# Side-chain swaps in a minibinder against an L,D-transpeptidase family protein

The target was an L,D-transpeptidase family protein from Rhodobacterales, and the sequence used may represent one domain of it. The site lay on a patch of strands and neighbouring loops, faced by a helical minibinder of 87 residues.

Target sequence: MIAQFDDLVVTRWGARFQGRRYPCAIGRGGIGVKQGEGDGITPLGSYRLGGVGYRSDRIGFDAPALDCWPIGLCDIWSDDPRDPDYNQRINTRAHRFSHERLRRADPLYDIFAIVDYNWPDSVAGKGSAIFLHKWRKPRHPTEGCIAFAEDDLVAILAGWTPRSQVIIR

Starting binder: DDDDDDDDDEEEEEEEELEEELKELLKLVKKQYEEGSLSYSDVKEFLEYVFEDYGPENEELFTSFMKEVGSIFDGVDVEEIFKELKQ

Computed backbone of the complex, before any changes:
Amino acid sequence: MIAQFDDLVVTRWGARFQGRRYPCAIGRGGIGVKQGEGDGITPLGSYRLGGVGYRSDRIGFDAPALDCWPIGLCDIWSDDPRDPDYNQRINTRAHRFSHERLRRADPLYDIFAIVDYNWPDSVAGKGSAIFLHKWRKPRHPTEGCIAFAEDDLVAILAGWTPRSQVIIR
Amino acid sequence: DDDDDDDDDEEEEEEEELEEELKELLKLVKKQYEEGSLSYSDVKEFLEYVFEDYGPENEELFTSFMKEVGSIFDGVDVEEIFKELKQ
């Protein structure tokens, strides 16, 4: 996979974007072909970002090339392969299938971006979409997402261009 | 013990110039290498990742870094890898 200057290149050692190095954490299972939900693997490949959710009550930022939306109280992400709305953002007060809340008490999703792995055209069993999000502590492994310090993630998203891709290798 | 007569602040500043995050990364990489879980390709990828941070303008930092990675990756020709990366 050949990276361009405006691509975010993610490796198990960290990330690089527009000539700068950014420490990051990846899934506890490393980079590879995902086997399904919960495998801890960060998916090898080239992807685009599908939008940015943020806590408008906690963070201000500017990401002009990206679709940014404030996270509401009832925003969830379905991660149950049996759900007709599997692997989508859903706004609902009650959801019957397994899901995670996007509006969290901790700061992990104060700002996050959707990596378009298996999304929005989702195939059950391939695993849920991957996020770029904040880490709770430096380089602590994720369950497959890619995590950064808040300022680093903000800087990456602020510099994002319409041609930018996420290259995980 | 050789060059530390006047040294103390400068040597401390050079050692402190390595970022704490890089120091933590080097600890993890050292552990993996000692366990035998890193291939030659893994080491090359790691060096590729860090290479852009160390240019010829700061020769002391580059030299210090090269010594540290060379001691971690005993048996790997780190200089040859960096020569390839400069091309």

On the target, the site comprised T11, G14, A15, R16, R21 and Y22 in strands, and R12, W13, P23 and R139 in loops. Nothing here was measured: the structures were predicted, and every judgement of binding was inferred from them. Each candidate carried one or more swaps in the binder and was compared with the parent, the best design up to that point.

## 1. Y49K

Y49, in the binder's second helix, lay against target W13, G14, A15 and R21 and shared a backbone hydrogen bond with R16. With lysine there, predicted affinity fell sharply, and the binder could not be placed reliably. The swap probably both removed a broad contact surface and brought positive charge near the target's arginines.

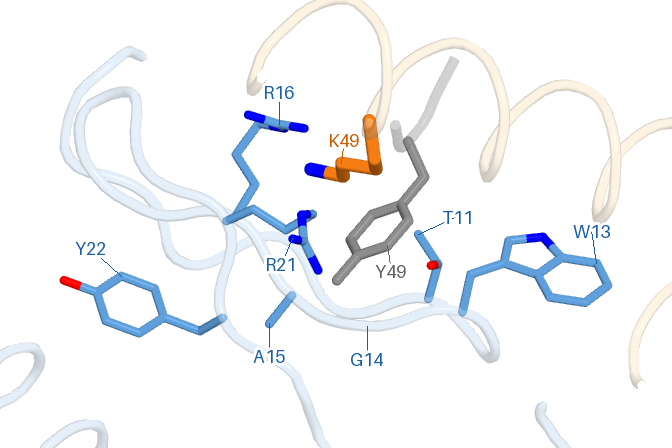
Y49K overlaid on the parent's pose near target W13, R16 and R21, with the old side chain gray, the new one orange and target residues blue. Each close-up shows one of several predicted models, with close polar atoms joined by dashes; the text follows the consensus of the predictions, so the two can differ.

## 2. D42F

Binder D42, also in helix 2, rested against target R12 and formed a salt bridge with it. The phenylalanine candidate came out far behind in the prediction. No dependable binding mode emerged, which suggested that a bulky, neutral ring could not replace the carboxylate paired with this arginine.

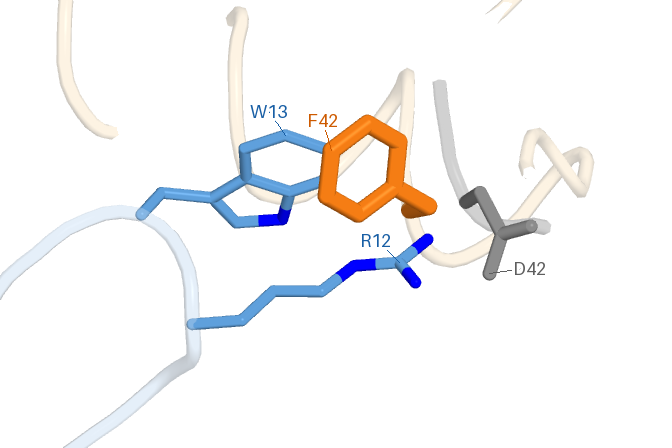
D42F overlaid on the parent's pose, with target R12 and W13.

## 3. V29L

In helix 1, binder V29 touched target W13. Leucine was predicted to strengthen binding, and this candidate became the parent.

L29 kept the contact, and binder L28 and Q32 now reached W13 too. Binder E21 left target P23 for a salt bridge with R21, while binder L25 lost touch with W13 and R139. Leucine's longer reach and greater helix propensity may have settled the helix more favorably against the tryptophan.

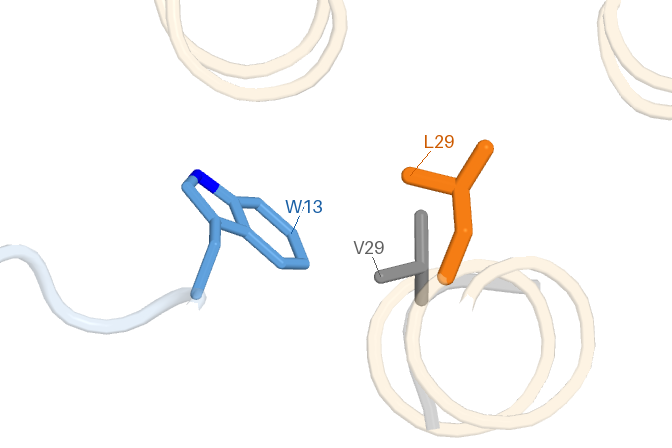
V29L beside target W13.

## 4. L28F

The neighbouring binder residue, L28, contacted target W13 and R139. Predicted affinity rose with phenylalanine, so the swap was carried forward. F28 retained both partners, and binder L38 gained contact with W13. A flat aromatic face can pair with both an indole ring and an arginine's guanidinium group, which plausibly suited this spot.

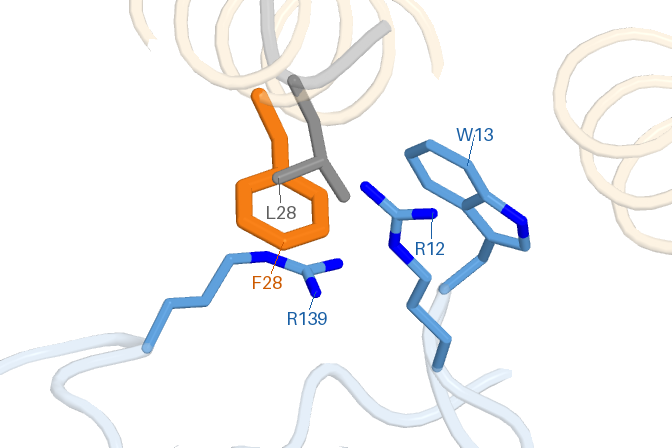
L28F with target R12, W13 and R139.

## 5. G75D

G75 sat in a binder loop and had no lasting contact with the target. Aspartate there was expected to hurt, and the parent was kept. D75 made no steady contact either, but binder D53 lost its salt bridge to target R21. The loop may have needed glycine's backbone freedom, although the contacts did not establish a cause.

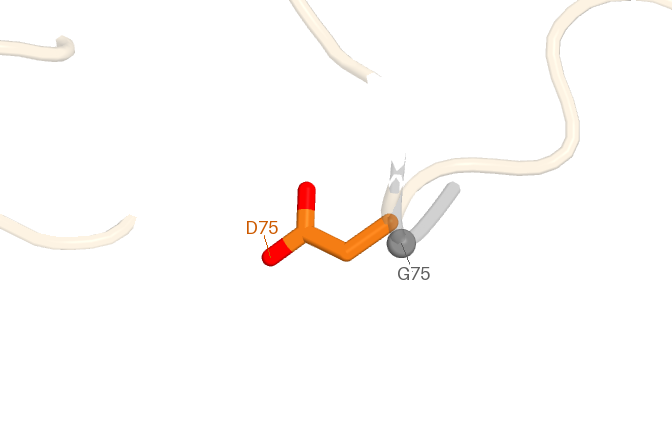
G75D, with no target residue near enough to draw.

## 6. F28R and F46Q

This candidate changed two binder aromatics: F28, which lay against target W13 and R139, and F46 in helix 2, which also met W13. Together the swaps were predicted to weaken binding greatly, and the complex had no reliable arrangement. Reduced nonpolar cover for W13 and repulsion from R139 were both plausible causes, but the two swaps' effects could not be separated.

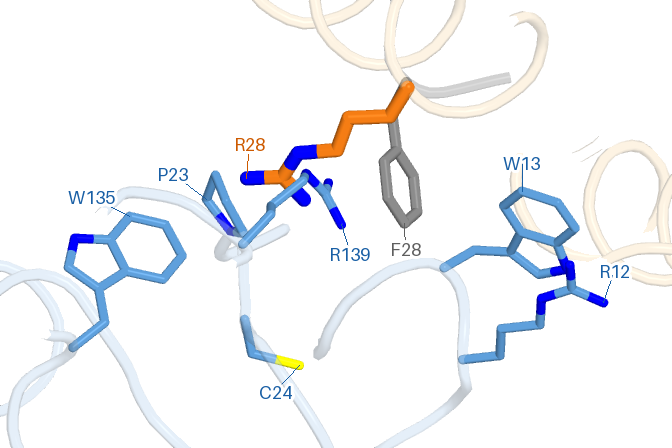
F28R overlaid on the parent's pose, among target residues including W13 and R139.

## 7. D2K and G70A

Neither D2, in the binder's acidic N-terminal stretch, nor G70, in helix 3, touched the target consistently. The pair of swaps came out ahead in the prediction, and both entered the parent.

The new residues also stayed clear of the target, and binder Y49 lost packing contacts with target A15 and R16, so the interface did not explain the gain. Alanine may have stabilized its helix, or lysine eased repulsion within the acidic stretch, but neither was tested alone.

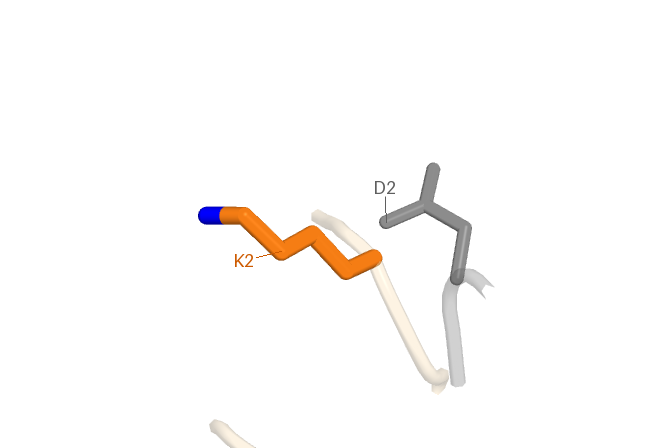
D2K, with the old binder overlaid on the new pose and no target residue close enough to show.

## 8. D53N

Binder D53, in helix 2, formed salt bridges with target R16 and R21. Changing it to asparagine, similar in size but neutral, made predicted affinity fall steeply.

N53 still touched R21 and shared a backbone hydrogen bond with it. Elsewhere, binder Y54 and E57 engaged R21, and binder S37 gained a backbone hydrogen bond with target R12. However, binder E24 lost its salt bridge to target R139, Q32 its contact with W13, and Y49 its hydrogen bond to the A15 backbone. The new contacts apparently could not replace a charge held between the arginines.

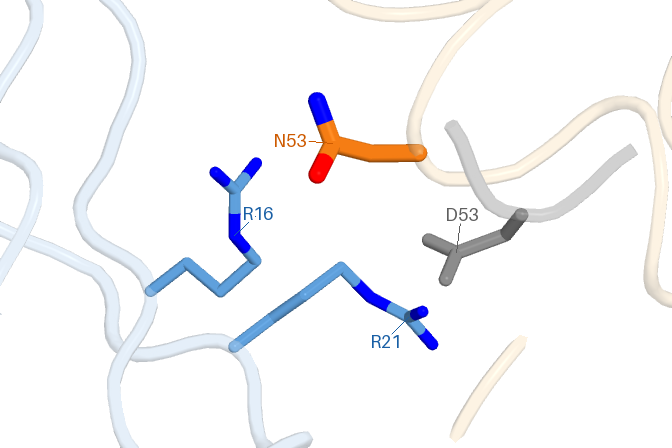
D53N with target R16 and R21.

## 9. E45D and D53N

Here the swap at D53, the binder's partner for target R16 and R21, was combined with a shortening of E45, which only grazed target W13 from helix 2. The candidate finished far behind the parent in the prediction.

D45 formed a hydrogen bond to W13, and the other contacts changed just as with D53N alone. The missing charge at position 53 was probably enough to account for the loss, and E45D did not rescue it.

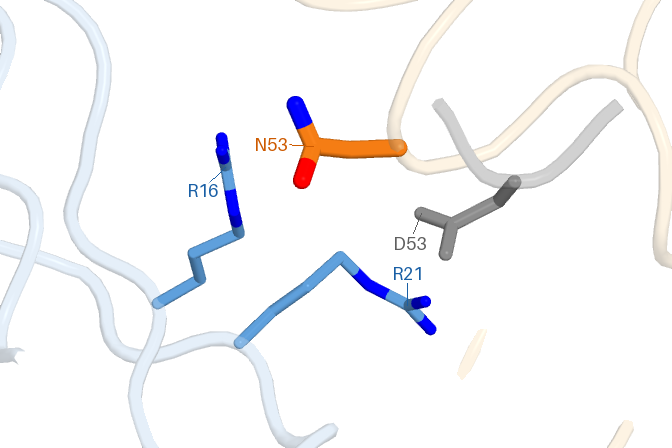
The D53N swap of this pair, beside target R16 and R21.

## 10. E14Q

Binder E14, in helix 1, had no persistent partner on the target. Glutamine left predicted affinity essentially unchanged, and the parent stood. Q14 likewise stayed off the interface, where removing one charge seemed to matter little.

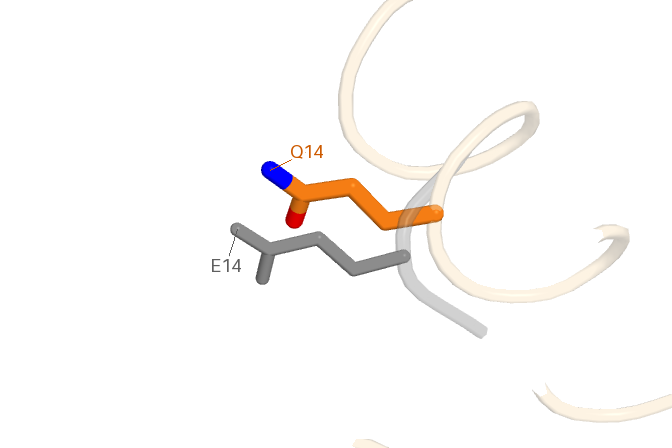
E14Q, too far from the target for any of its residues to appear.

## 11. V50F

V50, in the binder's second helix, just brushed target R21. Phenylalanine was expected to hurt badly, and it left the binder's placement uncertain. The ring may have been too large for this position, crowding either the binder's own helices or the area around R21.

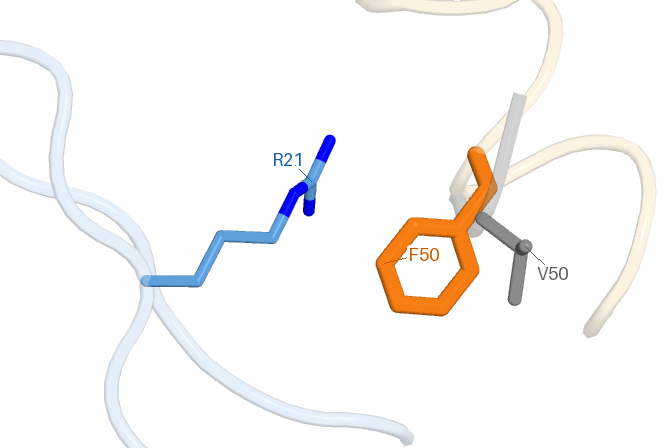
V50F next to target R21.

## 12. S37K

Binder S37 lay in the loop between helices 1 and 2, without a steady target contact. Lysine there was predicted to weaken binding considerably.

K37 made glancing contact with target R12. Binder Y49 regained contact with target R16, while binder E24 lost its bridge to target R139. Positive charge near R12 was a possible cause, though so faint a contact left the explanation tentative.

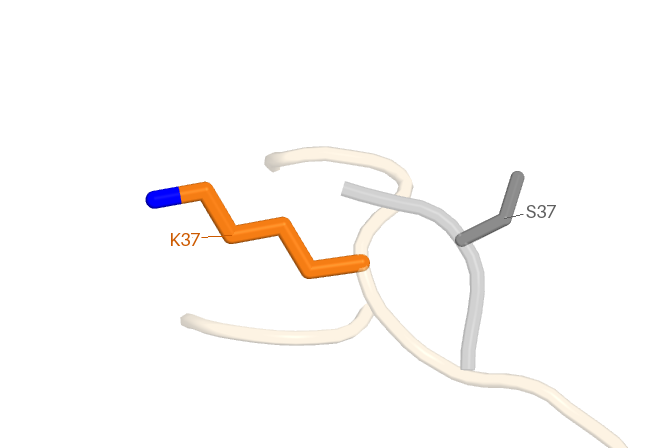
S37K, with the old binder overlaid on the new pose and no target residue within drawing range.

## 13. F82L

F82 belonged to the binder's fourth helix and made no regular contact with the target. The leucine candidate came out behind in the prediction. L82 also stayed off the target, yet binder E24 lost its bridge to target R139 and binder Y49 picked up target R16. A smaller side chain may have loosened the binder's internal packing and shifted the interface indirectly.

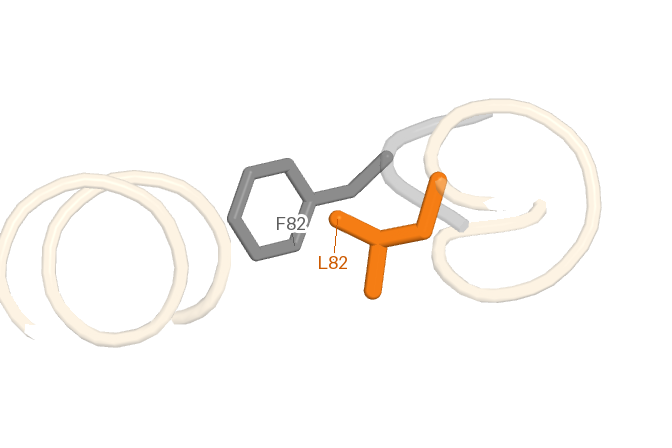
F82L, with no target residue nearby to display.

## 14. F46L

Binder F46 pressed against target W13 from helix 2. Predicted affinity fell when it became leucine.

L46 still met W13, as did binder L25, and binder E19 and E21 gained contacts with target R21 and P23 respectively. Binder Y49, however, lost its hydrogen bond to the target's A15 backbone. Hydrophobicity alone seemed insufficient, and the phenyl ring probably fitted the tryptophan better.

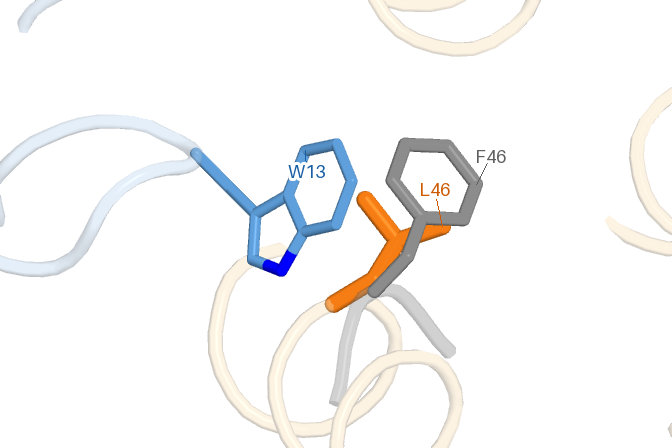
F46L against target W13.

## 15. Y49L

In the current parent, binder Y49 lay across target W13, G14 and R21 and made hydrogen bonds to R21 and the A15 backbone. Leucine was predicted to weaken binding severely.

L49 touched only target T11 and W13. Binder S37 gained a backbone hydrogen bond with target R12, but binder E21, Q32 and E52 lost interactions with target R21, W13 and R16 respectively. Leucine presumably lacked both the ring's reach and the hydroxyl's ability to form hydrogen bonds.

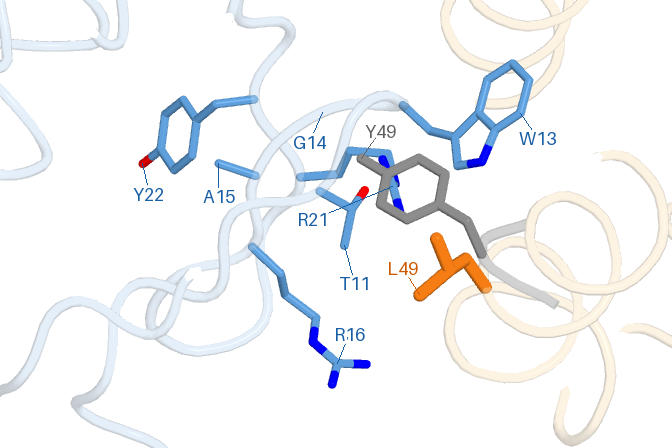
Y49L among target residues including T11, W13, A15 and R21.

## 16. Y49D

The same binder tyrosine, with its contacts to target W13, G14, A15 and R21, was next changed to aspartate. In the prediction, this candidate trailed the parent by a wide margin.

D49 touched W13 and formed salt bridges with target R16 and R21, and binder D53 gained packing against R16. Binder E21 lost its bridge to R21, and Q32 left W13. Since positive, nonpolar and negative replacements all fared poorly, the position appeared to depend on tyrosine's shape and hydrogen bonding, for which complementary charge was no substitute.

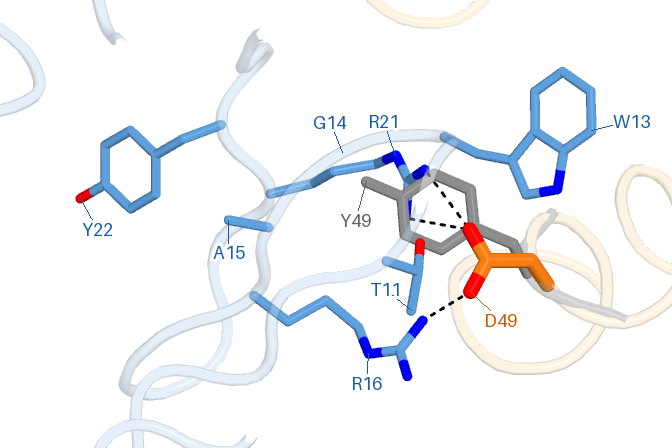
Y49D among target residues including W13, R16 and R21.

## 17. E24A

Binder E24, in helix 1, formed a salt bridge with target R139. Alanine was expected to hurt, and it was not adopted. A24 had no lasting target contact, and binder D53 also lost its bridge to target R16. The pairing with R139 probably helped hold the binder in position.

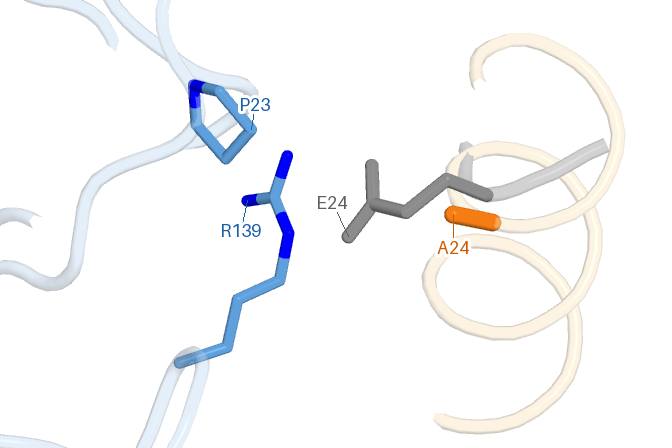
E24A with target P23 and R139.

## What the predictions favor

The best design was candidate 7, carrying D2K, L28F, V29L and G70A. It came out far ahead of the starting binder in the prediction, and its interface was modelled with confidence.

Final binder: DKDDDDDDDEEEEEEEELEEELKELLKFLKKQYEEGSLSYSDVKEFLEYVFEDYGPENEELFTSFMKEVASIFDGVDVEEIFKELKQ

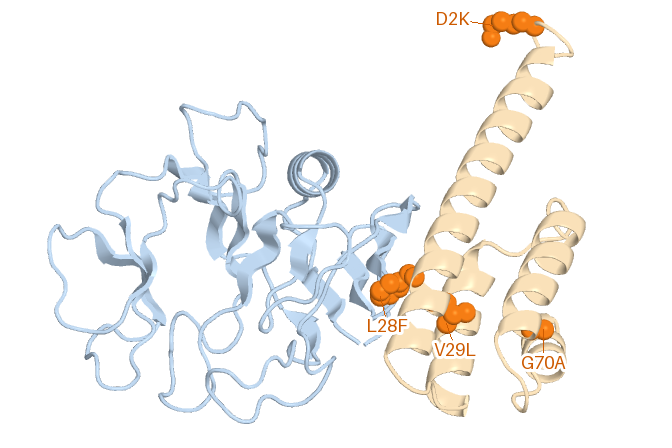
The final complex, with the target pale blue, the binder pale orange and side chains that differ from the start as orange spheres.

The predictions favored a nonpolar cradle for target W13, with aromatic rings at binder positions 28 and 46 and leucine at 29. At position 49 they preferred tyrosine, spanning target W13, G14 and R21 and hydrogen bonding to R21 and the A15 backbone.

Around this centre, they favored acidic binder side chains facing the target's arginines: D42 for R12, D53 for R16 and R21, and E24 for R139. Binder E21 and E52 also paired with target R21 and R16 respectively, though neither was swapped.

The predictions argued against replacing the interface aromatics, removing the charge at binder positions 24, 42 or 53, adding bulk at 50, or placing lysine at 37. They also favored keeping binder G75 and F82, although neither held a steady contact with the target.